Editing a nanobody against a Salmonella enterica phage tail protein

Target, the phage tail protein (possibly one domain of it): FEPRRPAWLTYPLAKYNVTVRMRTGVHQTLVAFLSRLGGVNSFLWTPPYTWTHIRVICRIWSIKVGSLWVTVTTTFEQVV

Starting nanobody, numbered sequentially along the chain: QVQLVESGGGLVQPGGSLRLSCAASGFTYSPVILYWVRQAPGKGPEWLSHMLTYGDYKKYTDSVKGRFTISRDNAKNTLYLQMNSLKPDDTAVYYCVAAPLFGLQLDYWGQGTQVTVSS

Structure prediction before any mutation:
Amino acid sequence: FEPRRPAWLTYPLAKYNVTVRMRTGVHQTLVAFLSRLGGVNSFLWTPPYTWTHIRVICRIWSIKVGSLWVTVTTTFEQVV
Amino acid sequence: QVQLVESGGGLVQPGGSLRLSCAASGFTYSPVILYWVRQAPGKGPEWLSHMLTYGDYKKYTDSVKGRFTISRDNAKNTLYLQMNSLKPDDTAVYYCVAAPLFGLQLDYWGQGTQVTVSS
């Protein structure tokens, strides 16, 4: 068993490995969004299986191009 | 959960205009890609236009660029497709689709609205 964490315990700012899959061509809109933020401007995001949003930045990303689908892999870093 | 309901389809003469609406619910603070997709009889789906709910990022396929405009009203959570200069080739069932970014990889589809362009 792992003990339950106390509700008052705060976590340090987190990093999230994120992968998203989309139709080829649509990824250009995502890349334009991330590029305009420049790795320094933050945006709000609600991680999967959570109810609350956090503020993150996205410094770098990689793209794997398939015939119909593009996979974008990145890391979101939580900021204050 | 995200739910999408299309409306505004109908019969229109060539050269006419229609505005499609897609009432959406269940959006969160995460970026979402919203799409308009159509399917004509005997054809596969055609992705016409999309936009991101975060910022002003919009794209169009060449067949509708200049004639169709995607937009949304954040206060009403409603996606629009303004269709001008309609042609018989635009006859199809039009769907709105939502793909939340960086979350569960589930595309949400509406039930579709019929657009018919004929004399």
């Amino acid at each position: 068993f792992e003990p339950r964490r106390p509700a008052w315990l705060t976590y340090p700012l987190a990093k999230y490995n994120v992968t998203v899959r989309m139709r080829t061509g649509v990824h250009q809109t995502l890349v334009a969004f991330l590029s305009r933020l420049g790795g320094v401007n933050s945006f709000l995001w609600t991680p999967p299986y959570t109810w609350t949003h956090i503020r993150v930045i996205c410094r770098i990303w990689s793209i794997k191009v398939g015939s119909l689908w593009v996979t974008v892999t990145t890391t979101f870093e939580q900021v204050v | 959960q995200v739910q999408l309901v299309e409306s505004g389809g109908g019969l229109v003469q060539p050269g006419g205009s229609l505005r499609l609406s897609c009432a959406a619910s269940g959006f969160t603070y995460s970026p979402v890609i919203l799409y308009w997709v159509r399917q004509a009889p005997g054809k596969g789906p055609e992705w016409l236009s999309h936009m991101l709910t975060y910022g002003d990022y919009k794209k169009y396929t060449d067949s509708v660029k200049g004639r169709f405009t995607i937009s949304r009203d954040n206060a009403k959570n409603t996606l629009y497709l303004q269709m001008n200069s309609l042609k018989p080739d635009d006859t199809a069932v039009y769907y709105c689709v939502a793909a939340p970014l960086f979350g569960l990889q589930l595309d949400y589809w509406g039930q579709g609205t019929q657009v018919t362009v004929s004399s």

All structures and binding effects here are computed predictions, with no measurements behind them.

1. The first candidate makes F102->W and L104->F in CDR3 of the starting design, our template. F102 nestles among target V18, V20, L30, W45 and F76, while L104 leans on target Y49. Here the edits lower predicted binding. No reliable pose emerges, perhaps because a larger ring crowds one of these sites.

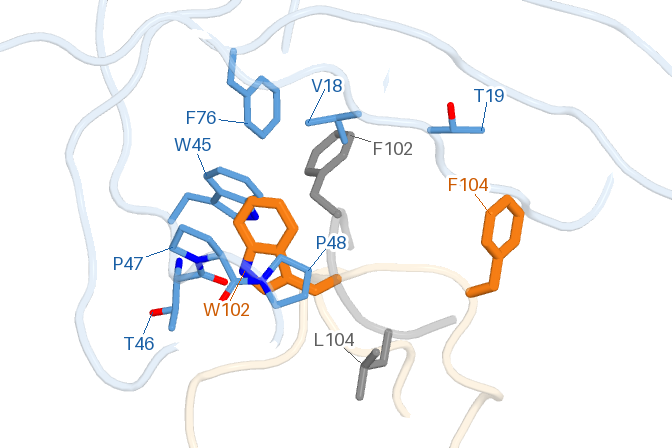
F102->W and L104->F overlaid on the template's pose near target V18, W45 and F76, with old side chains gray, new ones orange and target residues blue. These views use one predicted model apiece and draw its polar contacts as dashes; the description keeps to bonds found in a majority of the models.

2. Y35->K in CDR1 comes with Y57->I in CDR2. Y35 touches target V26, and Y57 lies along the target helix at T29, A32, F33 and R36. In this variant, the modelled bond with the target is weaker than in the template. Its placement is uncertain. Lysine brings charge beside a valine and isoleucine lacks a flat ring, so either could be responsible.

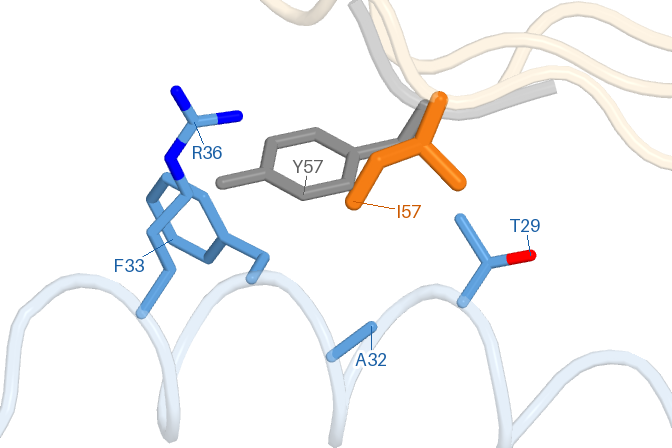
Y57->I overlaid on the template's pose, with target T29, A32, F33 and R36.

3. Y29->R in CDR1 and L52->V in CDR2 alter residues touching target L44 and H53, and target F33, respectively. The pair on the target: probable impairment. The model settles on no clear pose. Valine may fall short of F33, though the edits can't be separated.

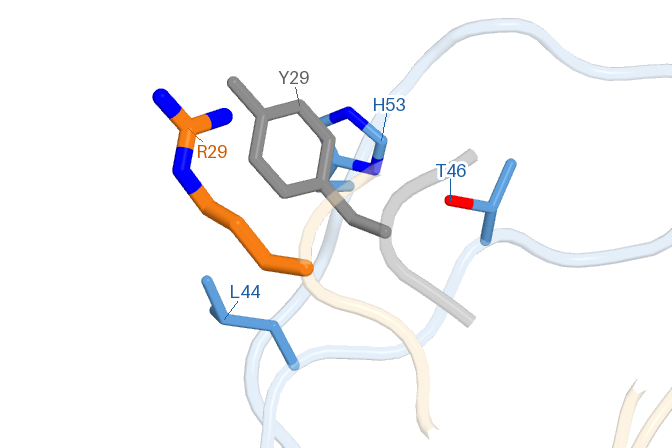
Y29->R with target L44, T46 and H53.

4. Y29->S removes the ring beside target L44 and H53, and Y54->N removes the CDR2 ring against target F33 and F43. Carrying both, the binder forms a predicted interaction weaker than the template's. The pose is unresolved, and losing nonpolar cover over the phenylalanines is one possible cause.

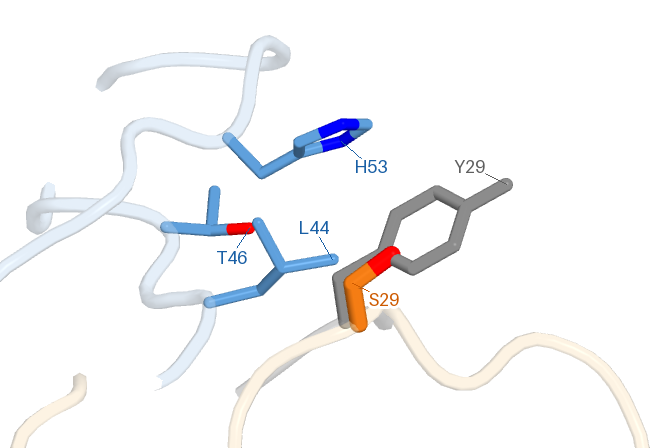
Y29->S with target L44, T46 and H53.

5. Y54->K and F102->L replace the rings facing target F33 and F43 and the hydrophobic cluster around target W45. Here the edits reduce expected binding. No dependable pose results. Lysine is a poor chemical match for aromatic neighbours, and leucine may underfill the cluster.

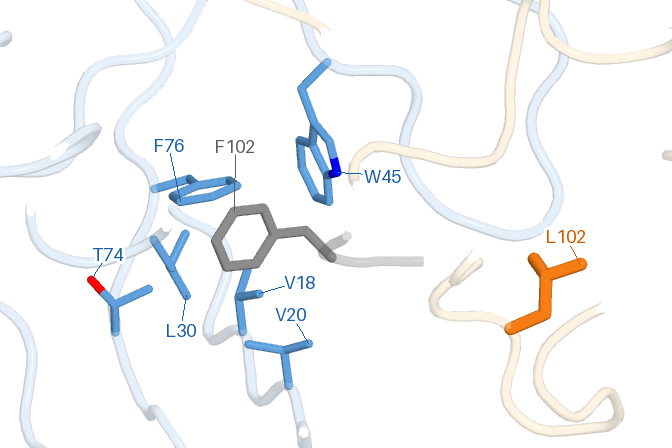
F102->L overlaid on the template's pose, with target V20, L30, W45 and F76.

6. Y29->I again changes the neighbour of target L44 and H53, while L101->F enlarges a CDR3 residue that only grazes target V20, M22, L30 and W45. In this variant, the computed bond is weaker than in the template. The binder can't be placed reliably, so contacts offer no explanation.

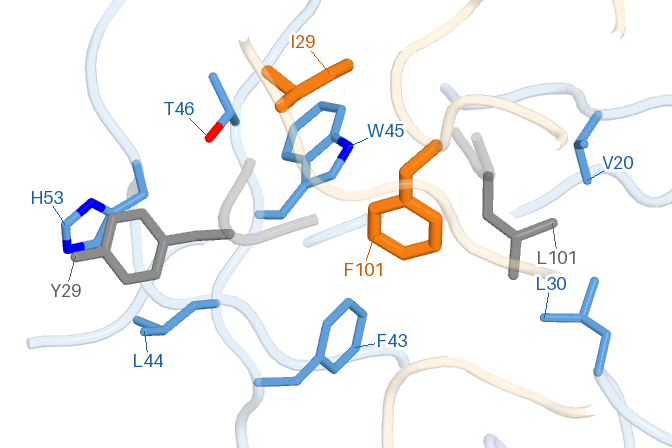
Y29->I and L101->F overlaid on the template's pose, with target V20, L30, L44, W45 and H53.

7. S30->F changes a CDR1 residue that hydrogen-bonds to the backbone of target T46, and Y57->F takes the hydroxyl off the ring on the target helix. The pair on the target: probable large improvement. F30 bonds to T46 through its own backbone, and F57 keeps the helix contacts. Binder Y29 shifts from target L44 and H53 to T46, while binder P31 gains target W45 and binder F102 gains target T19. CDR1 seems to seat better along the strand's end, though neither edit can take sole credit. This becomes the template.

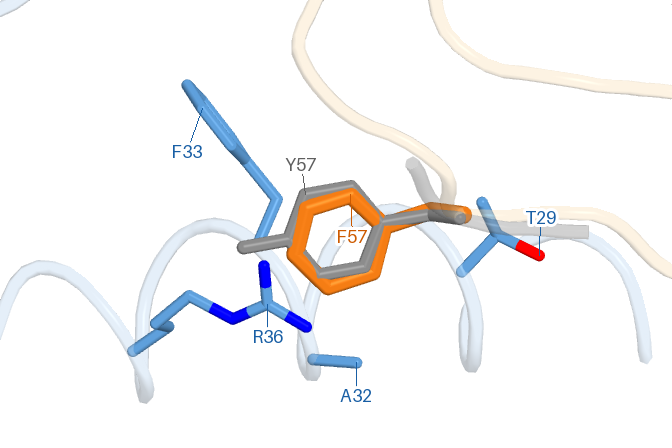
Y57->F with target T29, A32, F33 and R36.

8. Y29->S is paired with G55->S in CDR2. Y29 now rests on target T46, and G55 has no steady target contact. Carrying these edits, the binder forms a predicted interaction far weaker than the template's. No pose is trustworthy. Glycine allows backbone angles that serine disfavors, so CDR2 might be distorted.

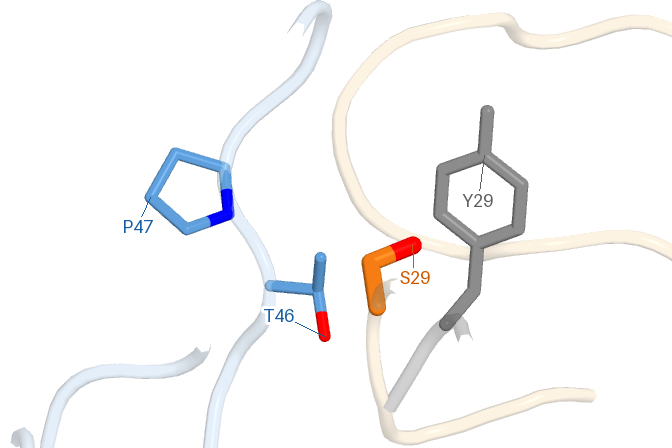
Y29->S overlaid on the template's pose, with target T46 and P47.

9. P31->F replaces the CDR1 proline against target W45, and G55->S again changes the non-contacting glycine. Here the edits sharply lower predicted binding. The pose is lost, and since both original residues can shape loops, either edit might disturb the backbone.

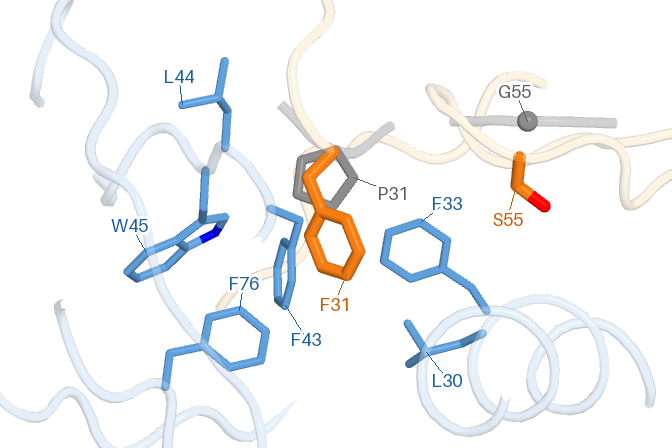
P31->F and G55->S, with target F33, F43 and W45.

10. P31->F, facing target W45, now comes with G103->T in CDR3, where the glycine just brushes target P48. In this variant, the modelled bond is much weaker than in the template. Again no clear pose appears. A bulky ring may not fit where proline sits, though threonine could also strain CDR3.

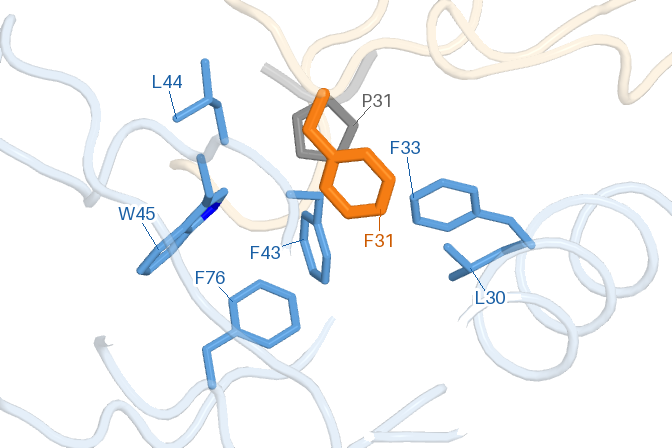
P31->F with target L30, F33, F43 and W45.

11. P31->F, at the same W45 contact, is joined by L34->M, at a CDR1 position with no steady target contact. The pair on the target: probable severe impairment. Placement stays uncertain. With such a conservative partner edit, suspicion falls mainly on replacing the proline.

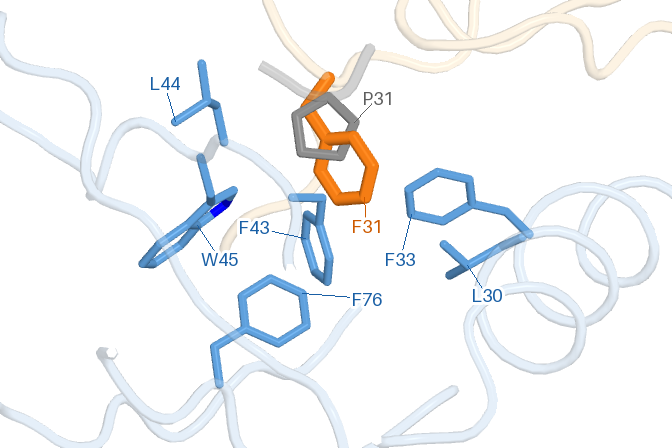
P31->F with target F43, L44, W45 and F76.

12. I33->Y enlarges the CDR1 residue touching target V26, and L104->M changes the one lying on target P48 and Y49. Carrying both, the binder forms a computed interaction far weaker than the template's. It has no settled pose. Tyrosine may be too big beside the helix, or methionine too flexible against the loop.

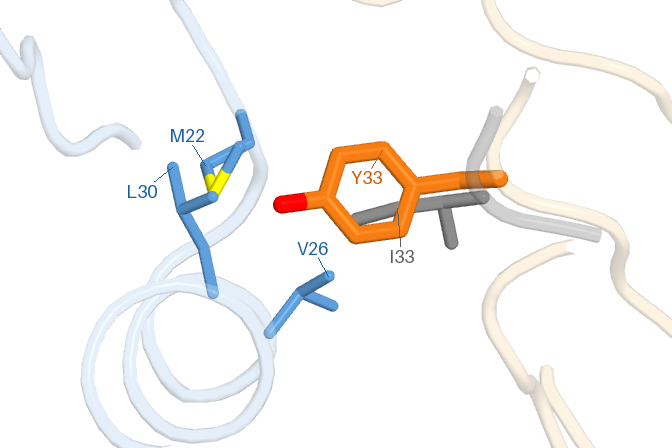
I33->Y overlaid on the template's pose, with target M22, V26 and L30.

13. F30->Q alters the residue whose backbone bonds to target T46, and F102->L shrinks the ring surrounded by target V18, T19, V20, L30, W45, T74 and F76. Here the edits greatly reduce predicted binding. No convincing pose remains. Glutamine could in principle make the same backbone bonds, which points toward an underfilled cluster, although the F30 ring may matter too.

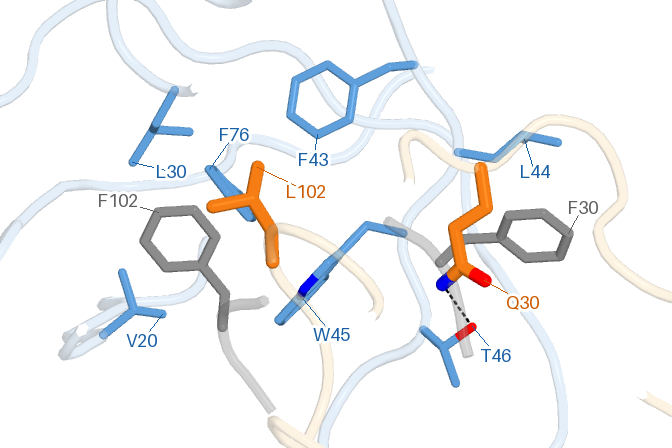
F102->L and F30->Q with target V20, L30, W45, T46 and F76.

14. T28->R in CDR1 comes with Q105->F in CDR3. The T28 backbone bonds to target T46, while Q105 touches target V20 and hydrogen-bonds to the backbone of target R21. In this variant, the expected bond with the target is weaker than in the template. R28 keeps the T46 bond and reaches target W51. F105 rests against R21, but its ring can't replace the hydrogen bond, a plausible cost at a strand edge. Binder F102 also loses target T19 and T74, and binder Y54 loses its bond to the target L44 backbone.

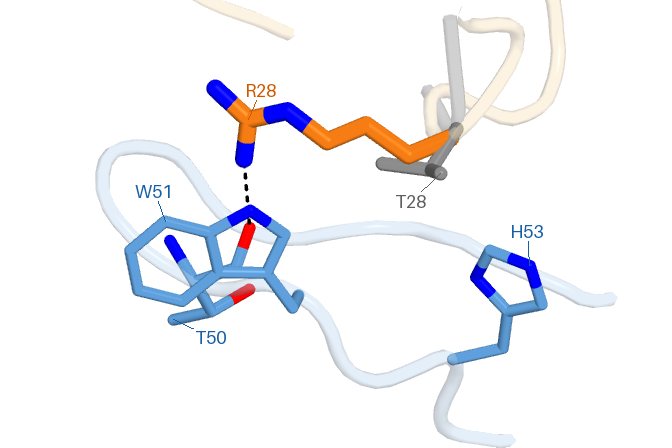
T28->R with target T50, W51 and H53.

15. Y54->Q replaces a ring that touches target F33 and L44 and bonds to the L44 backbone, while F57->Y restores the hydroxyl at the target helix. The pair on the target: probable impairment. Q54 keeps F33 and the hydrogen bond but loses the nonpolar contact with L44, and Y57 touches the same residues as F57. Binder I33 and Y35 both slip off target V26, suggesting a looser fit overall.

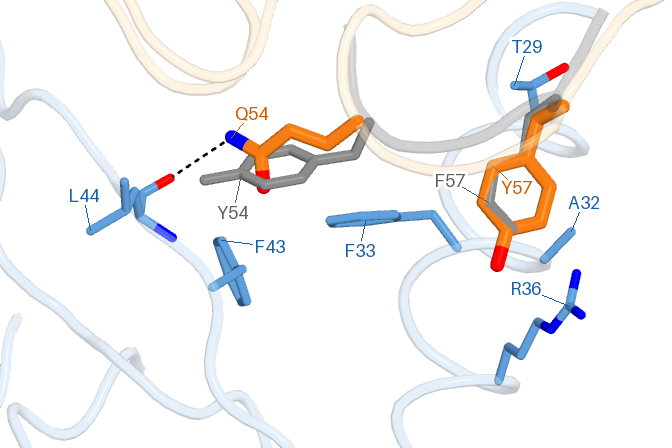
F57->Y and Y54->Q with target T29, F33, R36 and L44.

16. P31->F, against target W45, is combined with F57->Y, against target T29, A32, F33 and R36. Carrying these, the binder forms a predicted interaction much weaker than the template's. The pose can't be pinned down. Y57 allowed a pose in the previous candidate, so P31->F is the likelier cause.

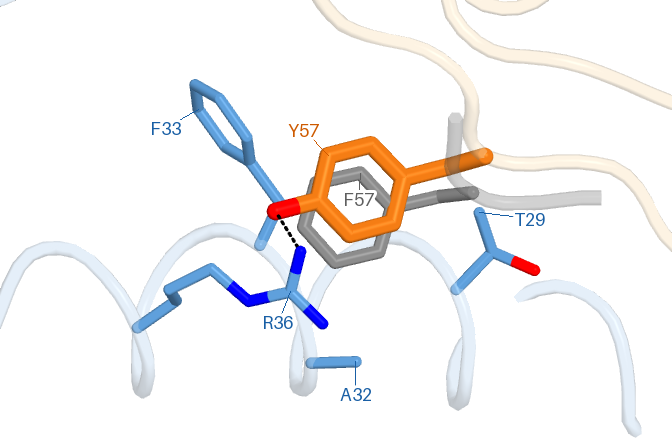
F57->Y with target T29, A32, F33 and R36.

17. Y29->S removes the ring on target T46, and A99->Q lengthens a CDR3 residue with no steady target contact. Here the edits raise predicted binding. S29 only skims T46, while Q99 hydrogen-bonds to the backbone of target R21. Binder L101 gains target L30 and a backbone bond to target W45, and binder K59 bonds to the target G25 backbone, though binder Y54 loses its L44 bond. The new polar contacts plausibly outweigh the losses. Y29->S also appeared in weaker candidates, so its partner edits may decide the result. This becomes the template.

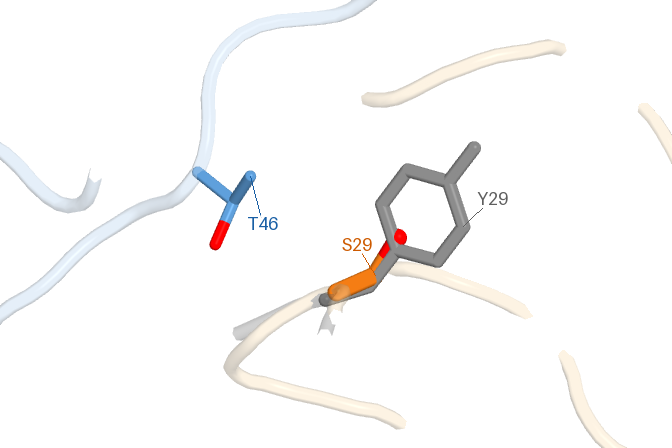
Y29->S with target T46.

The best design overall carries Y29->S, S30->F, Y57->F and A99->Q. It is predicted to bind far better than the start, with moderate confidence in the modelled interface.

Final sequence: QVQLVESGGGLVQPGGSLRLSCAASGFTSFPVILYWVRQAPGKGPEWLSHMLTYGDFKKYTDSVKGRFTISRDNAKNTLYLQMNSLKPDDTAVYYCVAQPLFGLQLDYWGQGTQVTVSS

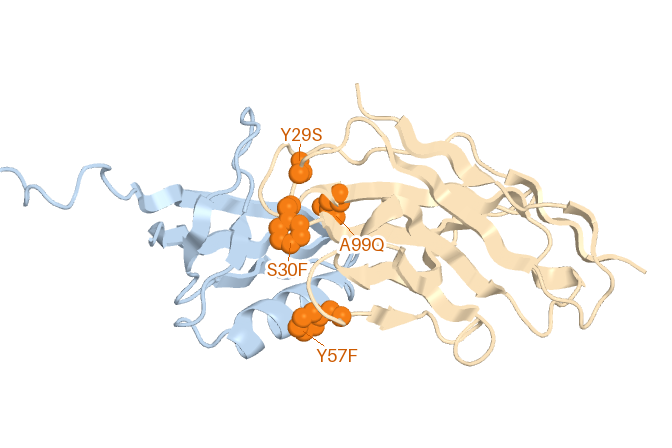
The final complex, with the target pale blue, the binder pale orange and side chains that differ from the start as orange spheres.

For this target, the predictions favor hydrophobic side chains of the right size, bordered by hydrogen bonds to exposed backbone. Binder F102 fills the cluster around target V18, V20, L30, W45 and F76, with binder L101 alongside and L104 on the target's P48 and Y49 loop. The target helix suits nonpolar and aromatic partners: binder I33 and Y35 at V26, and L52, Y54 and F57 around F33. Binder P31 fits against target W45, and binder F30 bonds through its backbone to target T46, while position 29 can do without a ring. Polar groups are favored where they find partners: binder Q99 and Q105 at the backbone of target R21 and T19, and binder H50 and K59 at target T29 and Q28.

Since every edit came in a pair, the cautions are inferences. The predictions argue most consistently against phenylalanine at binder position 31, resizing F102 and swapping Y54 for a polar or charged residue. They also discourage replacing G55, enlarging I33 and giving up the amide of Q105.